Engineer: An isoleucine on one of the target's loops has binder helices gathered around it. What else makes up this site? The target is a BppU N-terminal domain-containing protein, and its partner is a 69-residue minibinder.

Target sequence: MSYSVSGTMITLTRGDTFSALITITDLNDNQYIPMNGDRIRFAMKNDYNDETPLLIKEIPIDTMILTLNPEDTKHLPFGKYVYDIELTKATGEVDTFITKAILKLTEEVH

Starting binder: SPVAEMFAIYQDPEFKEKYRKAMEKKGLLGIPLSLSIRAVGGSPEALEEAAYQFLKRAYDRSLKLIAEN

The predicted pose of the binder on its target:
């Protein structure tokens, strides 16, 4: 497998396809299922304090599958990146579920 | 698709209101959300199956919560 997830840490071989199921729960394991008009986006940066993301991906609210394609990463240096995932509700209310999460881009072993 | 059909159930206003009332009665509204990520390898069918199973589990739990409250 050319990628792995441990907690919120993503490790991915650069230029590979990555797919992950995103699930949203409260502390009592009650699941949040998005409503029509909600938007969920993944944003990745070199550093948490940077203003402009290197990569932005919309996550479909019905499948909740985050996909990174080869062209999303193939031109990026190997190393650590930070990402977050943000829900914007149809009402305009915004929740950021993950801050300071790590995505590690690695060179192929083989 | 099975995912779209299951997702549509959550968009039903009557279902949403019953679920919201059950959550309120249990004191579960306003509790912080967290996110989990699970890598899904394999075919498009495996991805869709994983998405369907998550929605089905959420639906079954929602029905249980509604019935208990």
């Amino acid at each position: 497998m050319s990628y792995s997830v441990s907690g919120t840490m993503i490790t991915l071989t650069r230029g590979d396809t990555f797919s992950a199921l995103i699930t949203i729960t409260d502390l009592n394991d009650n699941q949040y299922i998005p409503m029509n008009g909600d938007r969920i986006r993944f944003a990745m940066k070199n550093d948490y304090n940077d203003e402009t993301p290197l990569l932005i991906k919309e996550i479909p609210i019905d499948t909740m599958i985050l996909t990174l394609n080869p062209e999303d990463t193939k031109h990026l240096p190997f190393g650590k990146y930070v990402y977050d995932i943000e829900l914007t509700k149809a009402t305009g209310e915004v929740d950021t579920f993950i801050t300071k999460a790590i995505l590690k881009l690695t060179e192929e072993v083989h | 698709s099975p995912v779209a059909e299951m997702f549509a159930i959550y968009q039903d206003p009557e279902f949403k209101e019953k679920y919201r009332k059950a959550m309120e009665k249990k004191g579960l509204l306003g509790i912080p959300l967290s996110l989990s990520i699970r890598a899904v390898g394999g075919s498009p069918e495996a991805l869709e199956e994983a998405a369907y199973q998550f929605l089905k589990r959420a639906y079954d739990r929602s029905l249980k919560l509604i019935a208990e409250n």

Analyst: Besides covering that residue, Ile33, the binder pairs a strand with target Leu21 through Thr25 and sets nonpolar side chains against target Val5, Ile22, Ile24 and Phe97. All the structures and binding effects here are computed, and it would take experiments to confirm them. We can call the best design so far the template.

Engineer: What happens with asparagine in place of binder Val40? This loop valine touches target Leu21, and its backbone hydrogen-bonds to Tyr3 and Ser19.

Analyst: The design is expected to bind about equally well, so the template stays. Asn40 has no steady target contact, but binder Pro32 now meets target Leu27 and binder Leu47 meets target Ala20, which may compensate.

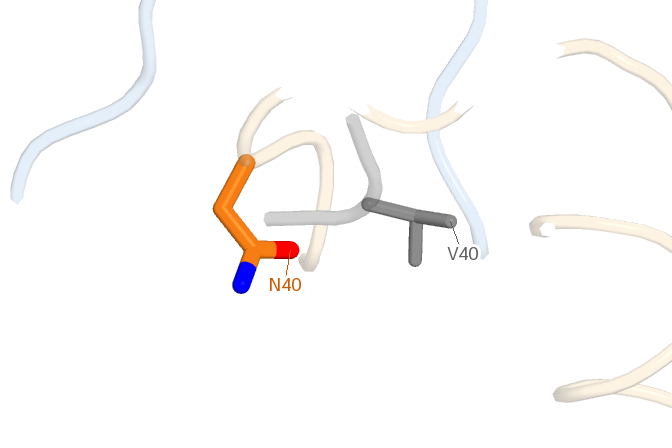
Asparagine (orange) in place of Val40 (gray), with the old binder laid onto the new pose and no target residue, otherwise blue, near enough to draw. In every panel, a dashed line is a polar contact in that particular model; the discussion ignores those that don't recur across predictions.

Engineer: And tyrosine in place of Leu47, which rests on target Ser19 and Ile65 from the third helix?

Analyst: That is expected to be a weaker binder, and leucine stays. The model cannot place it reliably, so crowding by the larger ring is only a guess.

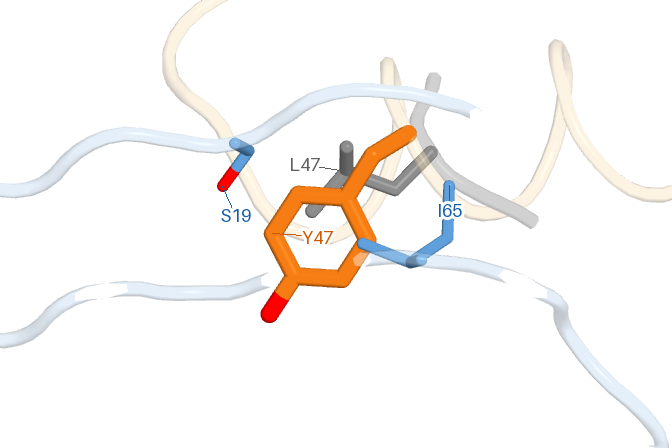
Tyrosine in place of Leu47, with target Ser19 and Ile65.

Engineer: What about asparagine in place of Gly42, a loop residue with no steady target contact?

Analyst: This one is expected to be a stronger binder and becomes the template. Asn42 lies against target Thr17 and hydrogen-bonds to its backbone, while its own backbone bonds to target Tyr3. A short polar side chain probably helps fasten the loop beyond the paired strand.

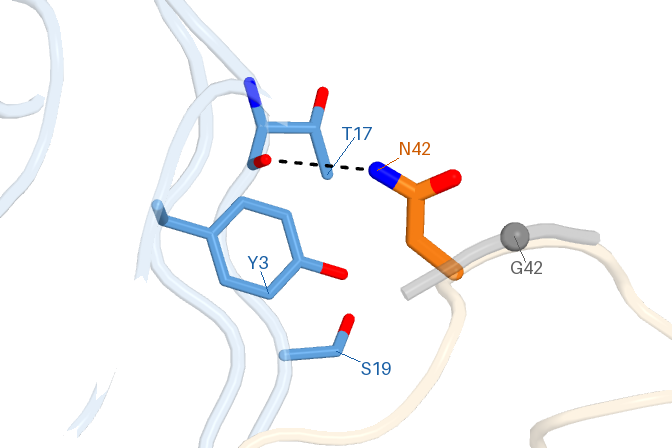
Asparagine in place of Gly42, with the old binder laid onto the new pose beside target Tyr3, Thr17 and Ser19.

Engineer: Suppose we put arginine in place of Asn42, tyrosine in place of Ala58 and threonine in place of Arg61. Asn42 holds target Tyr3 and Thr17. In the third helix, Ala58 touches target Gln31 and Ile33, and Arg61 hydrogen-bonds to target Asn28 and Asn30.

Analyst: The result is expected to be a much weaker binder and is set aside. Its pose is uncertain. Lost hydrogen bonds or crowding could contribute, but no single mutation can take the blame.

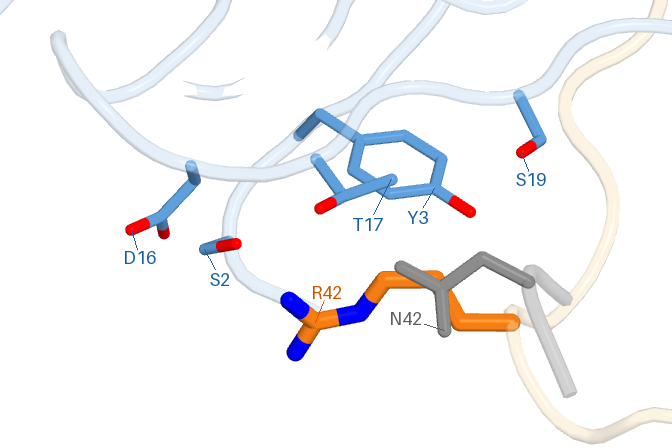
Arginine in place of Asn42, with target residues including Tyr3, Asp16 and Thr17.

Engineer: How about histidine in place of Gln11, phenylalanine in place of Asn42 and tyrosine in place of Leu47? Gln11, in the first helix, bonds to the target backbone at Pro34 and Asn36. Asn42 has the same partners, and Leu47 now only grazes target Ser19 and Ile65.

Analyst: This too is expected to be a much weaker binder, so the template holds. There is no dependable structure to interpret. Tyr47 is unfavorable alone, and replacing the hydrogen-bonding amides may add to the cost.

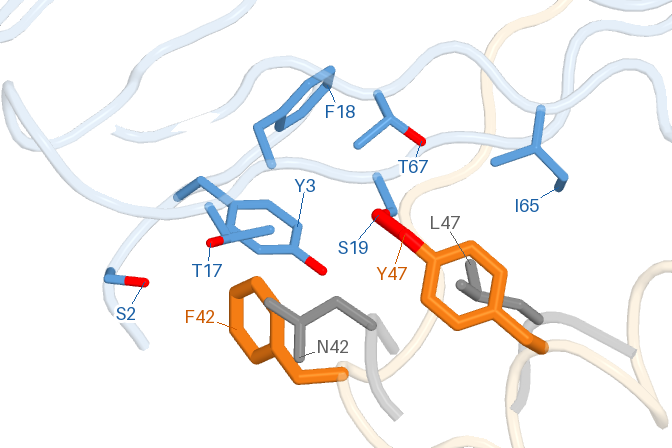
Phenylalanine in place of Asn42 and tyrosine in place of Leu47, with target residues including Tyr3, Thr17, Ser19 and Ile65.

Engineer: What does arginine in place of Lys16 do? The lysine, in the second helix, leans on target Met35.

Analyst: With arginine, the design is expected to be a stronger binder, and we carry it forward. Arg16 keeps that contact and adds a hydrogen bond to the backbone of target Ile33. Its guanidinium group plausibly reaches a carbonyl that lysine misses.

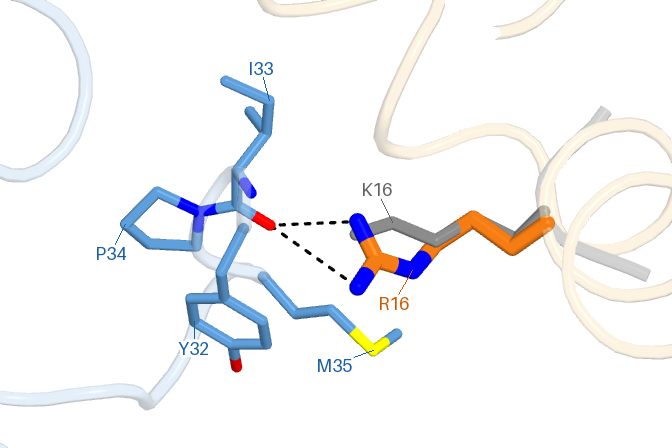
Arginine in place of Lys16, with target Tyr32, Ile33, Pro34 and Met35.

Engineer: Consider isoleucine in place of Phe7, leucine in place of Tyr10 and isoleucine in place of Leu35. Both first-helix rings touch target Ile33, and Phe7 also meets target Ile61 and Asp62. On the strand, Leu35 sits among target Ile22, Ile24, Ile85 and Ile98.

Analyst: The combination is expected to be a weaker binder and is dropped. Ile35 keeps its neighbors and adds target Phe97, but Ile7 only brushes target Asp62, Leu10 has no steady contact, and binder Gln11 loses its hydrogen bonds. A loosened first helix seems likely, though the mutations are not separated here.

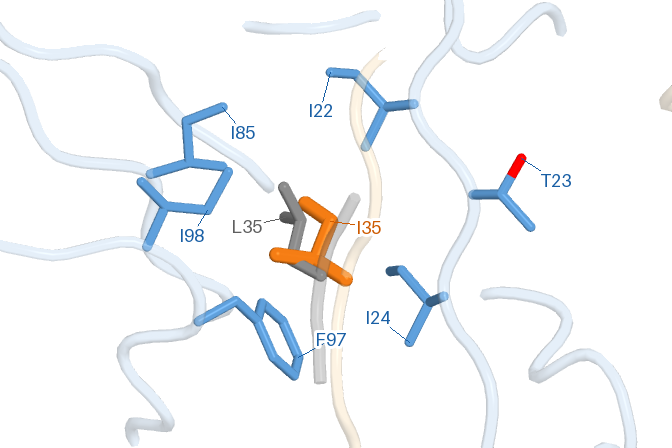
Isoleucine in place of Leu35, with target residues including Ile22, Ile24, Ile85 and Phe97.

Engineer: And asparagine in place of Phe54? That third-helix ring lies against target Leu21, Thr23 and Gln31.

Analyst: It is expected to be a much stronger binder, making it the new template. Asn54 still touches target Leu21 and now hydrogen-bonds to Gln31. This partly polar patch may suit a small amide better than a bulky ring, although the contacts hardly explain so large a gain.

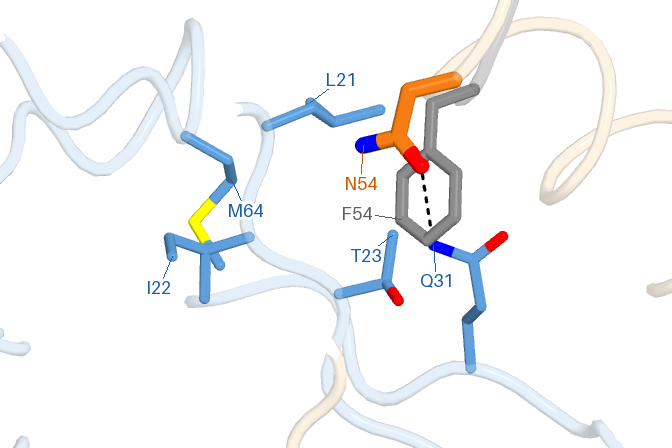
Asparagine in place of Phe54, with target residues including Leu21, Thr23 and Gln31.

Engineer: What of tyrosine in place of binder Leu33, in the loop before the strand? The leucine contacts target Ile24, Asp26, Tyr32 and Phe97.

Analyst: Predicted binding is about the same, so leucine remains. The tyrosine gives up target Phe97 and picks up Thr25, apparently an even trade.

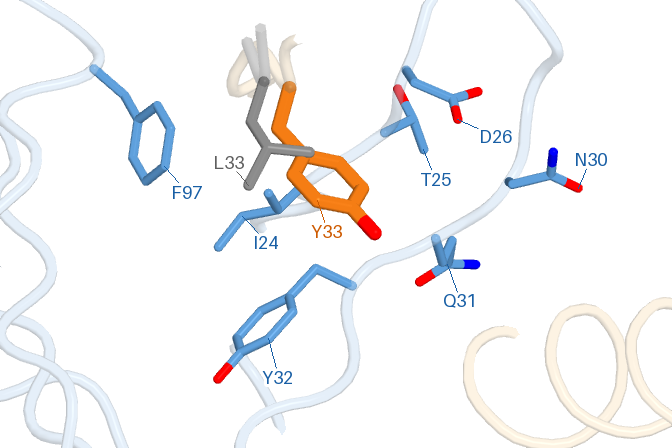
Tyrosine in place of Leu33, with target residues including Ile24, Thr25, Asp26, Tyr32 and Phe97.

Engineer: In the same loop, how does methionine in place of Ile31 fare? The isoleucine touches target Asp26.

Analyst: It is expected to be a comparable binder, and the template is unchanged. Methionine rests on target Leu27 instead, which suggests some freedom at this position.

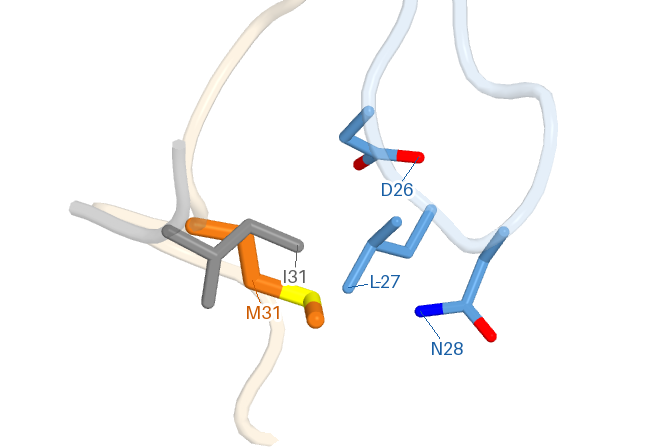
Methionine in place of Ile31, with target Asp26, Leu27 and Asn28.

Engineer: What about isoleucine in place of Leu35 by itself? Here the leucine meets target Ile22, Ile24, Ile85, Phe97 and Ile98.

Analyst: No real change in binding is expected, and we keep leucine. Isoleucine retains all those partners except Ile24, so the hydrophobic patch seems to accept either shape. That points toward the first-helix mutations as the trouble in the earlier combination, though the template differs.

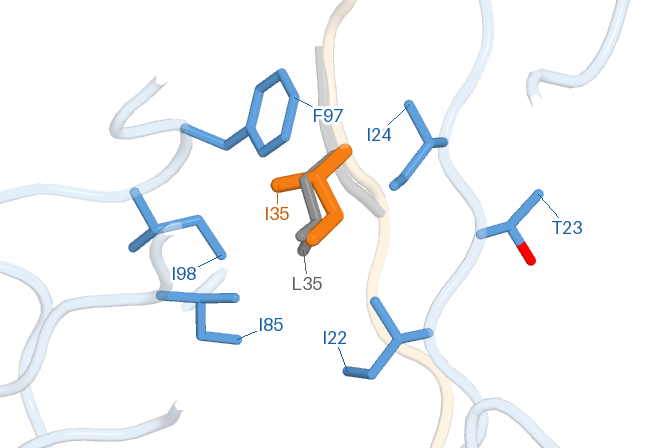
Isoleucine in place of Leu35, with target residues including Ile22, Ile85, Phe97 and Ile98.

Engineer: And tyrosine in place of Val40? The valine now lies on target Ser19 and Ala20, with its backbone bonded to Tyr3 and Ser19.

Analyst: That design is expected to be a much weaker binder, so valine stays. Tyr40 touches only target Leu21, and binder Asn42 loses its bond to target Thr17. Asparagine at 40 also sheds the backbone bonds, without penalty on the starting template, so the likelier cause is a bulky ring disturbing its neighbors.

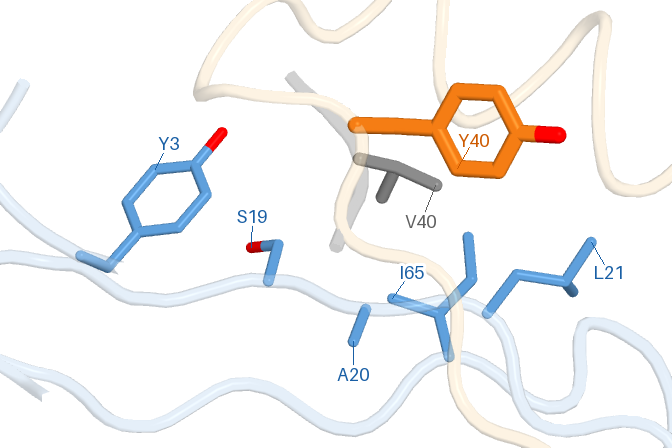
Tyrosine in place of Val40, with target residues including Tyr3, Ser19, Ala20 and Leu21.

Engineer: What comes of methionine in place of Arg38, whose backbone pairs with target Leu21?

Analyst: It is expected to be an equally good binder, leaving the template as it is. The backbone hydrogen bond persists, and it probably matters more at this strand position than the side chain does.

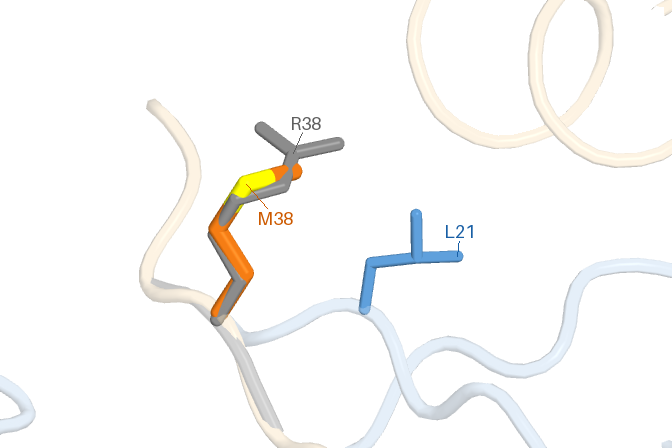
Methionine in place of Arg38, with target Leu21.

Engineer: Next along the strand, what about leucine in place of Ala39, which touches target Tyr3 and Val5?

Analyst: The leucine version is expected to be a weaker binder and is not kept. It additionally reaches target Ser4 and Phe18, but binder Val40 loses its bond to target Tyr3, and binder Ile37 leaves target Ala20. The extra bulk may shift the strand out of its seat.

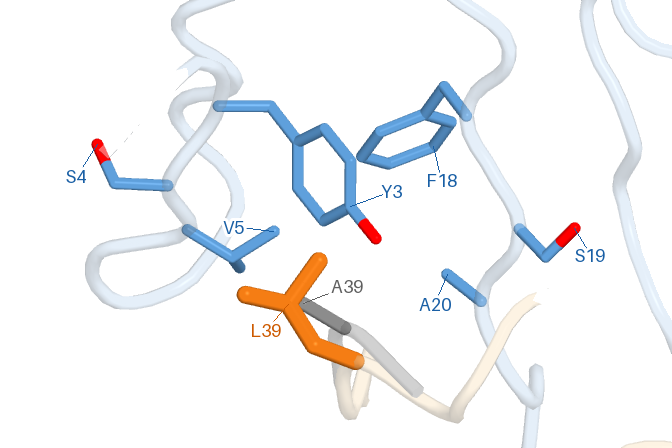
Leucine in place of Ala39, with target residues including Tyr3, Ser4, Val5 and Phe18.

Engineer: Take leucine in place of Tyr10, alanine in place of Lys26 and valine in place of Ile37. Tyr10 touches target Ile33, Lys26 in the second helix has no steady partner, and Ile37 meets target Val5, Ile10, Ala20 and Ile22.

Analyst: Together they give what is expected to be a stronger binder, and all three enter the template. Leu10 holds target Ile33, Ala26 stays off the interface, and Val37 keeps target Val5 and Ile22. Binder Phe15 and Tyr19 move onto target Ile33 as binder Phe7 and Leu55 leave it, and Tyr19 bonds to the backbone of target Gln31. That repacking may be the benefit, but it cannot be assigned to one mutation.

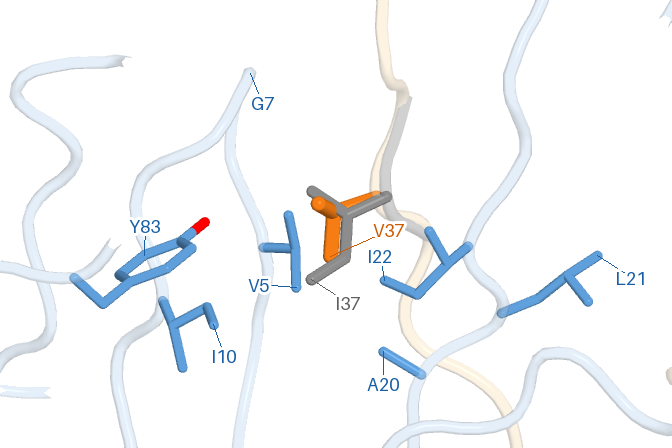
Valine in place of Ile37, with target residues including Val5, Ile10, Ala20 and Ile22.

Engineer: And methionine in place of that Leu10, against target Ile33?

Analyst: Expected binding is essentially unchanged, so leucine stays. Methionine covers the same residue, and either nonpolar chain seems adequate.

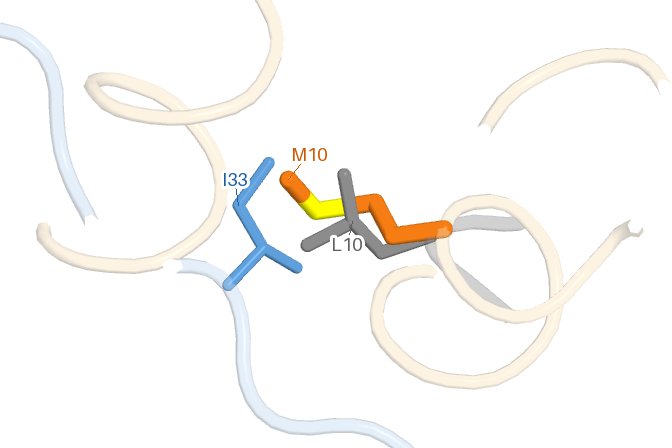
Methionine in place of Leu10, with target Ile33.

Engineer: Which design is best overall?

Analyst: The current template, which is expected to be a much stronger binder than the start. It carries Leu10, Arg16, Ala26, Val37, Asn42 and Asn54.

Its sequence: SPVAEMFAILQDPEFREKYRKAMEKAGLLGIPLSLSVRAVGNSPEALEEAAYQNLKRAYDRSLKLIAEN

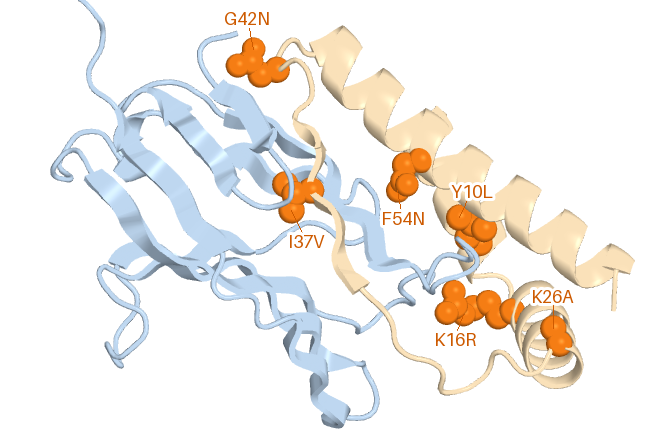
The whole final complex, with the target pale blue, the binder pale orange and the side chains that differ from the start as orange spheres.

Engineer: So what does this target want from a binder?

Analyst: The predictions favor backbone pairing from binder positions 34, 36, 38 and 40 to target Thr25, Thr23, Leu21 and Ser19. Between those positions they favor nonpolar side chains of modest size: leucine or isoleucine at 35, a branched residue such as valine at 37, and alanine at 39.

Around target Ile33, they favor nonpolar cover from leucine or methionine at binder position 10 and from Phe15 and Tyr19, with Gln11 and Arg16 bonding to the target loop's backbone. The gains traceable to single mutations all bring hydrogen bonds: Arg16 to target Ile33, Asn42 to target Thr17 and, above all, Asn54 to target Gln31.

Binder positions 31, 33 and 38 tolerate the alternatives considered. The predictions argue against leucine at 39, tyrosine at 40 or 47, and the combinations that replace Asn42 or shrink Phe7 and Tyr10 together. A larger side chain can touch more of this target and still lower the predicted affinity.